Scientist: How does an antibody grip a surface where acidic and basic side chains sit among hydrophobic ones? That is the problem posed by this largely helical site on a bacterial HPr-rel-A system PqqD family protein.

The target sequence is: MIQIRKNIAISDTGFLFDPFTGESYSLNSTGLEILLMLKNGYSLEEISQKITEKYDIDSETFERYFQDFISTLRLYHLTENE

The starting antibody Fv is: VH: QVQLQQSGAELVKPGASVKLSCKASGYTFTDDYIYWVKQRPGQGLEWIGEIFPATGNTNFNEKFKSKATLTVDKSSSTAYMQLSSLTSEDSAVYYCTRGRYGKYWGQGTLVTVSA VL: DIQMTQSPASLSVSVGETVTITCRASENINNLLAWYQQKQGKSPQLLVYAASKLADGVPSRFSGSGSGTQYSLKINSLQSEDFGSYYCQHYSSAPWTFGGGTKLEIK

Predicted structure:
Amino acid sequence: MIQIRKNIAISDTGFLFDPFTGESYSLNSTGLEILLMLKNGYSLEEISQKITEKYDIDSETFERYFQDFISTLRLYHLTENE
Amino acid sequence: QVQLQQSGAELVKPGASVKLSCKASGYTFTDDYIYWVKQRPGQGLEWIGEIFPATGNTNFNEKFKSKATLTVDKSSSTAYMQLSSLTSEDSAVYYCTRGRYGKYWGQGTLVTVSA
Amino acid sequence: DIQMTQSPASLSVSVGETVTITCRASENINNLLAWYQQKQGKSPQLLVYAASKLADGVPSRFSGSGSGTQYSLKINSLQSEDFGSYYCQHYSSAPWTFGGGTKLEIK
């Protein structure tokens, strides 16, 4: 299960702030929805259903975007799990 | 202690509109979907649609897309559903619920459409 | 739209009996299925999510099972408080349709 670090500040406009590094990040509305669903314990399958229906993309395309999104979060050390 | 408090019963005339409210507490309102369910007496349950409060993004059952409008007020942690062009078919109890399935339900709002 | 066919529509049973309620989806819903209990005049209450996971506080005499298009709710050793209506709902692709319901009555 992917978990976002609890000390990351998340705004409802997609602004992220890491108080340990002082770095900030910006998410588009899709990225914010995915991040908040992860925070609320949604499974990959549940997130996939919500996003693929909304944006009319297939699940394979979503999986690639999701893996890229997660890799980016890990690169910036915003997750609890490796 | 997630709570969803819905507005009171409505008696309305055909052709009018009504706006139902669902005030959330016990969690961060912008963090999760709110969705709405219709229950007519003896007719079971129908999913109407959902809204993600942080972004305002909606998704609807096609059956209700021209009937229902979903909005939120982030400052009051309140979701709204407006029902337009009311007919007797719209007489029902309407529930709000939070999340990916119905873990948390409001108490329901009875709407009665009567000439 | 995914159709949910729930059976039986009603059932008259005695306390202590075991009951099975079934739902059939018109296509694969990947275990994205919930079961609810509704007492007369009350909101639905979640029993099971993800086809087989019990919601917090739900007695272990309730169990969900199934996969693909076929799902069941089983109630072992019925108690007097278990009478009411039961609904399945998928939460796969929108719209998230409900089964027609099962009214469980005391014999």

Colleague: The structures and outcomes here are computed predictions, and real binding may differ. Residues are numbered sequentially along each chain, with the antibody's marked VH or VL. Each step is compared with the parent, the best design so far.

Scientist: Does VH Y101→W, in CDR-H3, do anything to predicted binding?

Colleague: Not really, it's neutral. The tyrosine has no steady contact, while the larger tryptophan packs against target Y42 and E46. But VH T55 and N57 lose contacts, perhaps offsetting that gain. The parent stays.

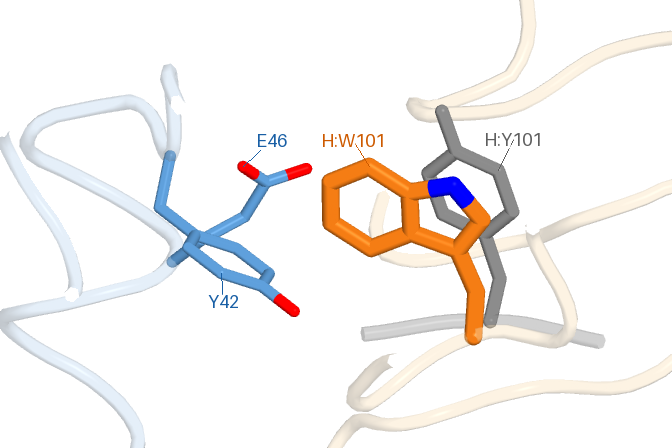
VH Y101→W beside target Y42 and E46, with the old side chain gray, the new one orange and target residues blue. In every panel, a dashed line is a polar contact in that particular model; the discussion ignores those that don't recur across predictions.

Scientist: Does VL S93→L, in CDR-L3, make this a weaker binder?

Colleague: No, predicted binding is about unchanged. Serine grazes target Q49 and E53, and leucine packs against both. Covering these polar side chains with a hydrocarbon apparently earns little, so serine stays.

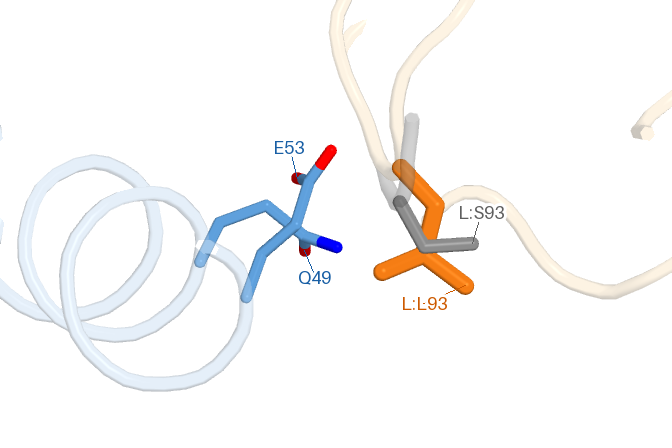
VL S93→L with target Q49 and E53.

Scientist: Are VH Y33→N and VL Y91→M together likely to hurt the interaction?

Colleague: Yes, they likely hurt it, and both are dropped. VH Y33, in CDR-H1, hydrogen-bonds to target E33 and packs against M37 and K50, whereas VL Y91 only brushes target E46. The variant has no reliable placement. Losing the well-connected VH ring is the likelier cause, but the pair leaves that open.

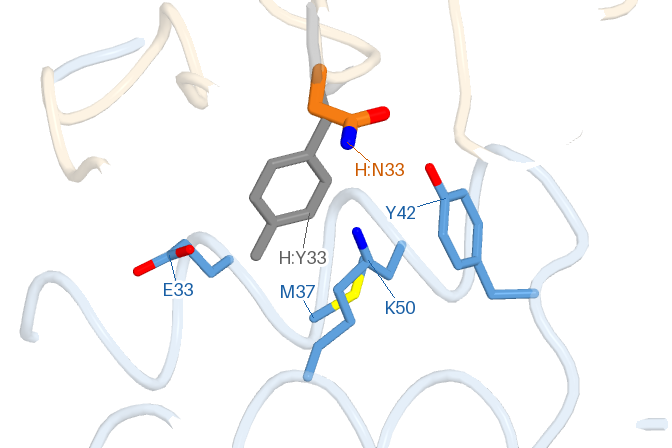
VH Y33→N laid onto the parent's pose, with target E33, M37, Y42 and K50.

Scientist: Would VH A54→F with VL S92→G count as affinity maturation?

Colleague: No, predicted affinity stays flat. In CDR-H2, alanine just reaches target D12, L32 and L36, while phenylalanine covers those plus S11, T13 and G14. However, VH T30's packing and VH K74's salt bridge with target D12 disappear, a possible trade-off. The glycine, like the serine, hardly engages. Neither is kept.

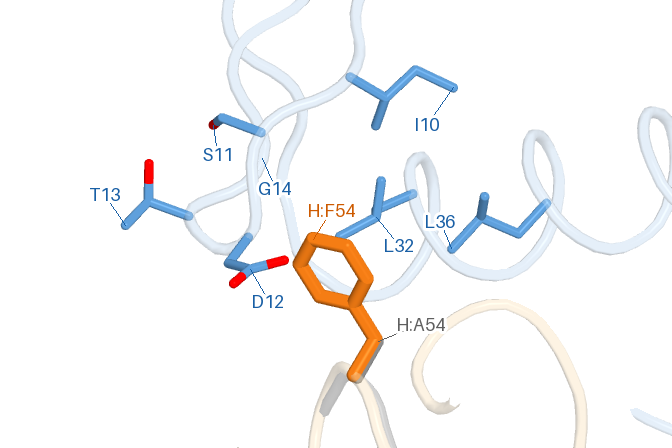
VH A54→F with target I10 through G14, L32 and L36.

Scientist: Does VL S93→T affect binding at all?

Colleague: Not really, it's predicted to be neutral. Threonine turns a glancing contact with target Q49 into a hydrogen bond, while VH N57 slips off target K54. Such a bond may merely replace one to water. The parent is unchanged.

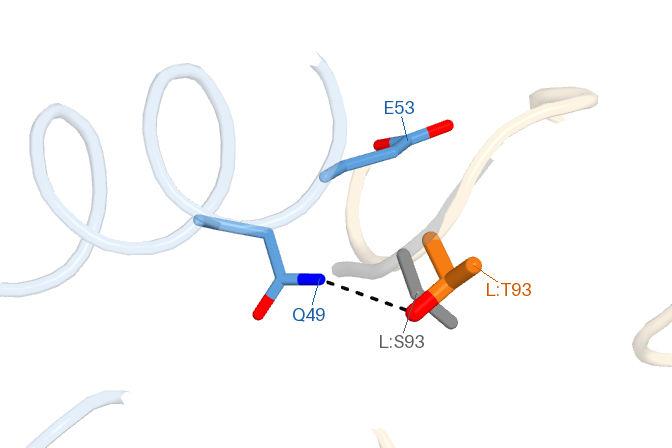
VL S93→T with target Q49 and E53.

Scientist: Do VH Y101→W and VL A94→Y make a weaker binder?

Colleague: No, a stronger one by prediction, and this becomes the parent. VL A94 offers only a backbone hydrogen bond to target E53. Tyrosine lays its ring against target Q49, K50 and E53 and hydrogen-bonds to K50, while VL Y91, S92 and W96 gain bonds to target Q49. The tryptophan only skims target E46 and is neutral alone, so the tyrosine probably drives the gain.

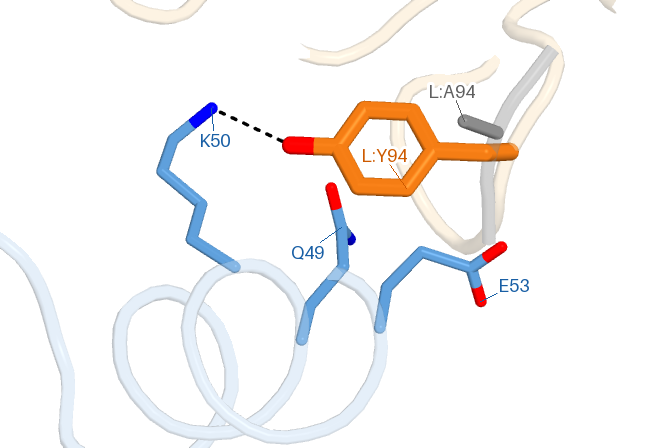
VL A94→Y with target Q49, K50 and E53.

Scientist: Should we expect VL S92→W and VL Y94→R to hurt the interaction?

Colleague: Yes, the predicted loss is large. The parent has the serine's backbone bond to target Q49 and the tyrosine's ring contacts, but the variant cannot be placed with confidence. Arginine might be repelled by target K50, or tryptophan might crowd the loop. Both are discarded.

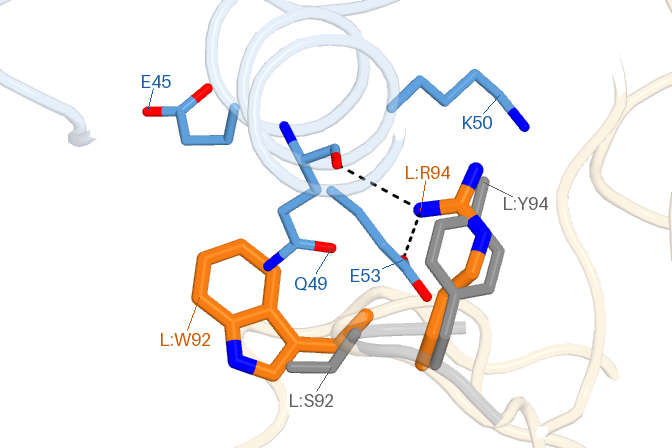
VL Y94→R and VL S92→W with target E45, Q49, K50 and E53.

Scientist: Would VH D32→E with VH F52→W be an affinity-maturing change?

Colleague: No, it sharply erodes predicted affinity. VH D32 hydrogen-bonds to and packs against target Y42, and VH F52 rests on target E33 and L36. Both replacements are similar in chemistry but larger, so a snug fit may be spoiled. With no dependable pose, that remains a guess. The parent stands.

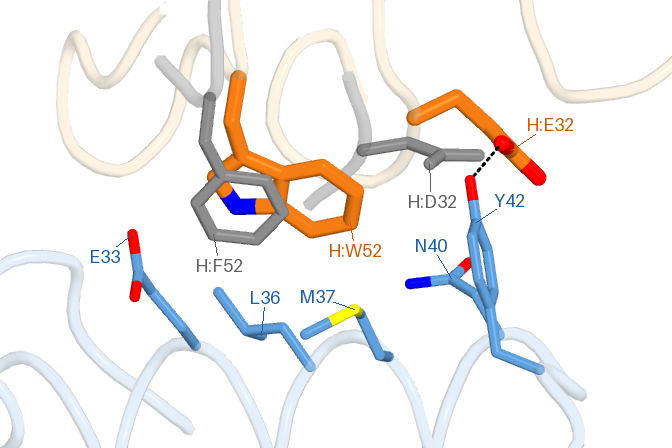
VH F52→W and VH D32→E with target E33, L36, M37, N40 and Y42.

Scientist: Do VH D31→S and VL Y94→D do anything to binding?

Colleague: Yes, they weaken it in the prediction and are dropped. The serine preserves the backbone bond to target N40. The new aspartate gives up the ring's packing and its bond to target K50, and although its backbone bonds to target E53, it brings two negative charges close together. That looks like the costlier mutation.

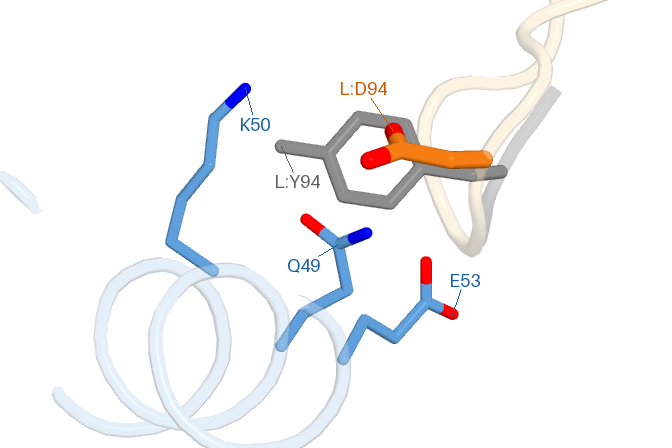
VL Y94→D with target Q49, K50 and E53.

Scientist: Is the antibody a weaker binder with VH T30→L and VH R98→V?

Colleague: No, expected binding is about the same. Leucine packs on target D12 as threonine does, and valine loses only the arginine's faint contact with target N40. Little changes at the interface, and the parent stays.

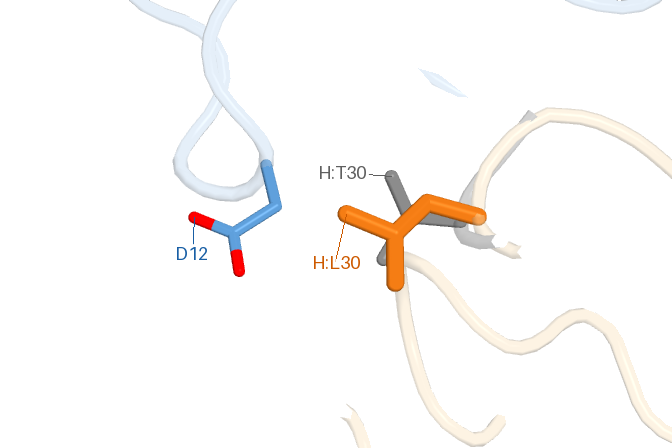
VH T30→L with target D12.

Scientist: Is VH A54→R likely to hurt the interaction?

Colleague: Yes, it likely hurts it badly, so it is dropped. Alanine sits lightly against target D12, L32 and L36, and arginine leaves no trustworthy pose. Phenylalanine is tolerated here, at least alongside VL S92→G, so size alone is a poor explanation. Burying a charge beside two leucines may cost more than target D12 can repay.

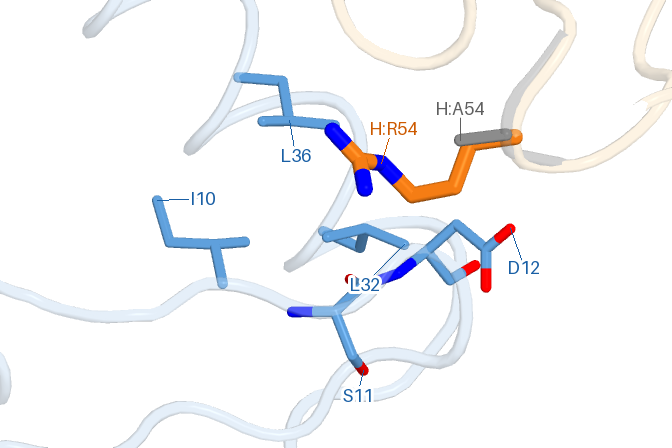
VH A54→R laid onto the parent's pose, with target I10, S11, D12, L32 and L36.

Scientist: Would VL S92→G alone mature affinity?

Colleague: No, computed affinity stays flat. The serine's backbone bond to target Q49 fades to a light touch, and VL Y91 and W96 lose their bonds to it too, while VL L32 gains packing on target E46. The bonds to target Q49 seem dispensable. Serine remains.

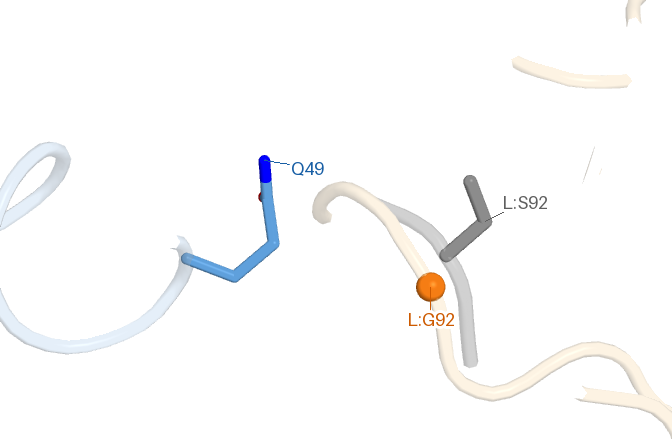
VL S92→G with target Q49.

Scientist: Do VH A54→P and VH N59→Y affect binding at all?

Colleague: Yes, they are predicted to strengthen it, and both carry forward. The two original CDR-H2 residues only graze the target. Proline packs against target D12 and L32 and may stiffen the loop. Tyrosine lies against target K54, whose long carbon chain suits a ring, and VH E50 gains a salt bridge to that lysine. Neither mutation can take sole credit.

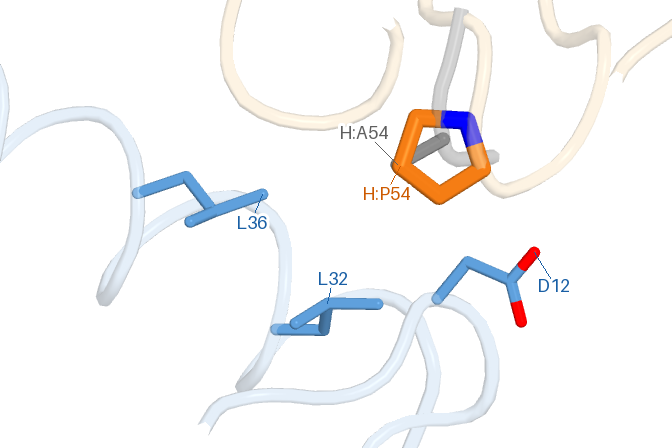
VH A54→P with target D12, L32 and L36.

Scientist: Does VH R100→L, in CDR-H3, make this a weaker binder?

Colleague: No, a far stronger one in the prediction, giving a new parent. Arginine salt-bridges to target E46, bonds to the backbone of N40 and G41, and packs on Y42 and E46. Leucine gives up those polar side-chain contacts but nestles among target M37, Y42, E46 and K50, with a backbone bond to Y42. VH D32 and W101 also gain packing on target Y42. The methionine, ring and carbon chains apparently form a hydrophobic patch worth more than the salt bridge.

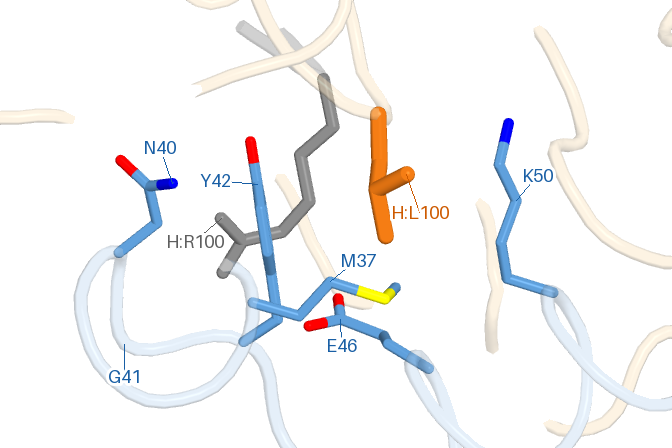
VH R100→L with target M37, N40, G41, Y42, E46 and K50.

Scientist: Are VH L100→E and VL N30→R likely to harm the interaction?

Colleague: Yes, they likely do, and neither is kept. Glutamate retains the leucine's contacts with target Y42 and K50 but loses M37 and E46. In CDR-L1, asparagine brushes target E45, while arginine finds no steady partner. The result fits a dislike of charge at VH position 100, though the VL mutation may contribute.

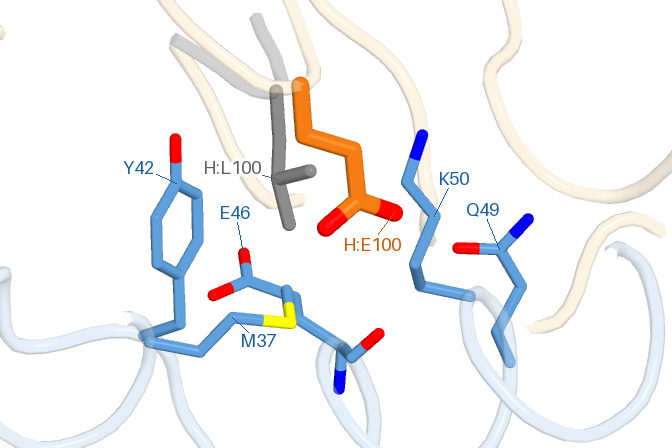
VH L100→E with target M37, Y42, E46, Q49 and K50.

Scientist: Would VL Y91→S with VL Y94→F be considered affinity-maturing?

Colleague: No, predicted affinity drops steeply, so both tyrosines stay. VL Y91 now packs against and hydrogen-bonds to target E46, which serine fails to reach. Phenylalanine lacks the hydroxyl that bonds to target K50, loses the packing on K54 and only skims E53. Packing by VH P54, L100 and W101 suffers too. Either mutation could be responsible.

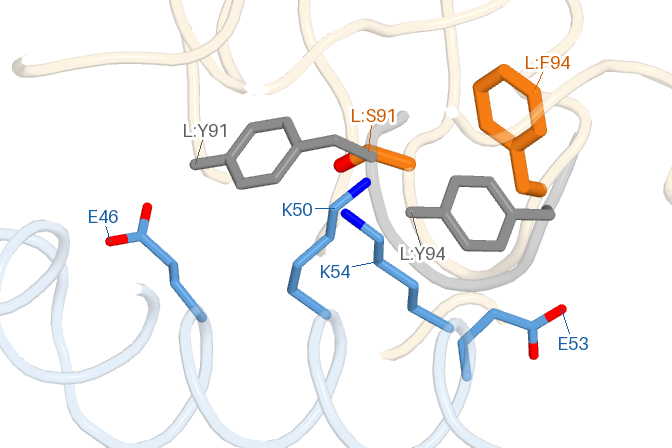
VL Y94→F and VL Y91→S with target E46, K50, E53 and K54.

Scientist: Does VH E50→Q, in CDR-H2, do anything to binding?

Colleague: Yes, it greatly weakens predicted binding. Glutamate salt-bridges to both target K50 and K54, while glutamine manages just a hydrogen bond to K50. The two are nearly the same shape, so the negative charge is probably what counts. Glutamate stays.

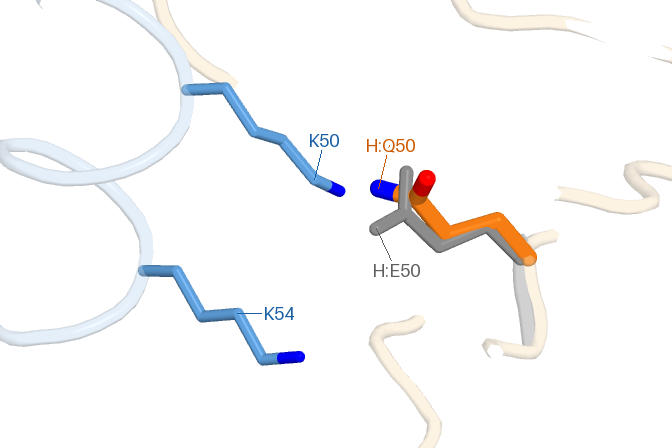
VH E50→Q with target K50 and K54.

Scientist: Do VH F52→L and VH W101→Y make a weaker binder?

Colleague: No, modelled binding is about unchanged. Leucine keeps the phenylalanine's packing on target E33 but loses L36. Tyrosine keeps the tryptophan's packing on target Y42 but loses its bond to E46. VH K103 gains contacts with target Y42, which may compensate. The parent is retained.

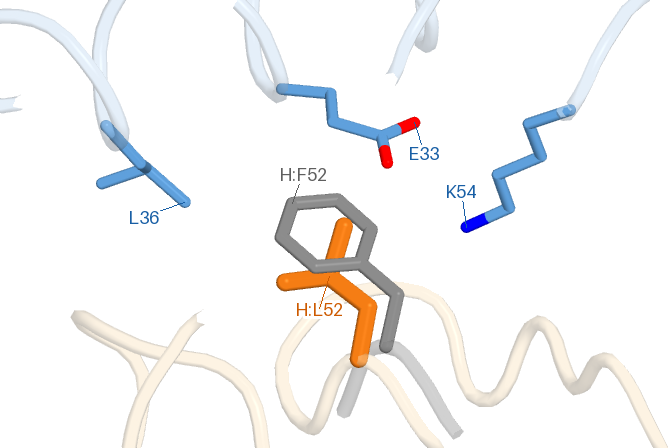
VH F52→L with target E33, L36 and K54.

Scientist: Which design comes out best overall?

Colleague: The one carrying VH A54→P, N59→Y, R100→L and Y101→W, with VL A94→Y. It is predicted to bind far better than the start, with a confidently modelled interface.

Its sequences are: VH: QVQLQQSGAELVKPGASVKLSCKASGYTFTDDYIYWVKQRPGQGLEWIGEIFPPTGNTYFNEKFKSKATLTVDKSSSTAYMQLSSLTSEDSAVYYCTRGLWGKYWGQGTLVTVSA VL: DIQMTQSPASLSVSVGETVTITCRASENINNLLAWYQQKQGKSPQLLVYAASKLADGVPSRFSGSGSGTQYSLKINSLQSEDFGSYYCQHYSSYPWTFGGGTKLEIK

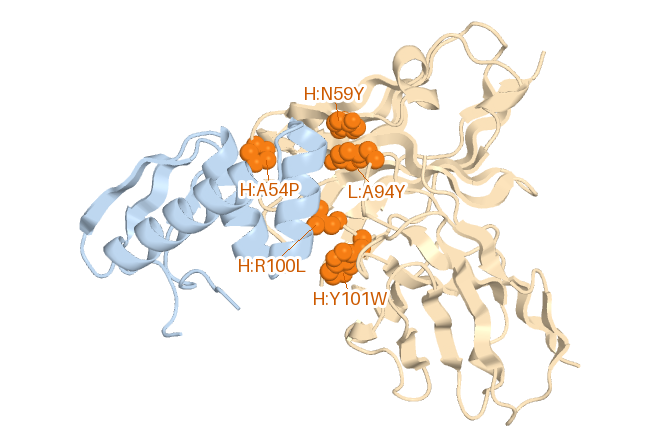
The whole final complex, with the target pale blue, the antibody pale orange and side chains that differ from the start as orange spheres.

Scientist: So what does this target want from a binder?

Colleague: The clearest preferences in the predictions are a hydrophobic side chain at VH 100, against target M37 and Y42, and an acid at VH 50, facing target K50 and K54. They also favor tyrosines, which can both pack and hydrogen-bond, at VH 33, VL 91 and VL 94, and proline at VH 54 together with tyrosine at VH 59, though that evidence comes from paired mutations. VL 93 and VH 101 are more forgiving.

The predictions argue against arginine at VH 54, charge at VH 100 or VL 94, neutralizing VH 50, and enlarging VH 32 and 52 together. They favor matching each patch's chemistry, since extra contacts alone often bring no expected gain.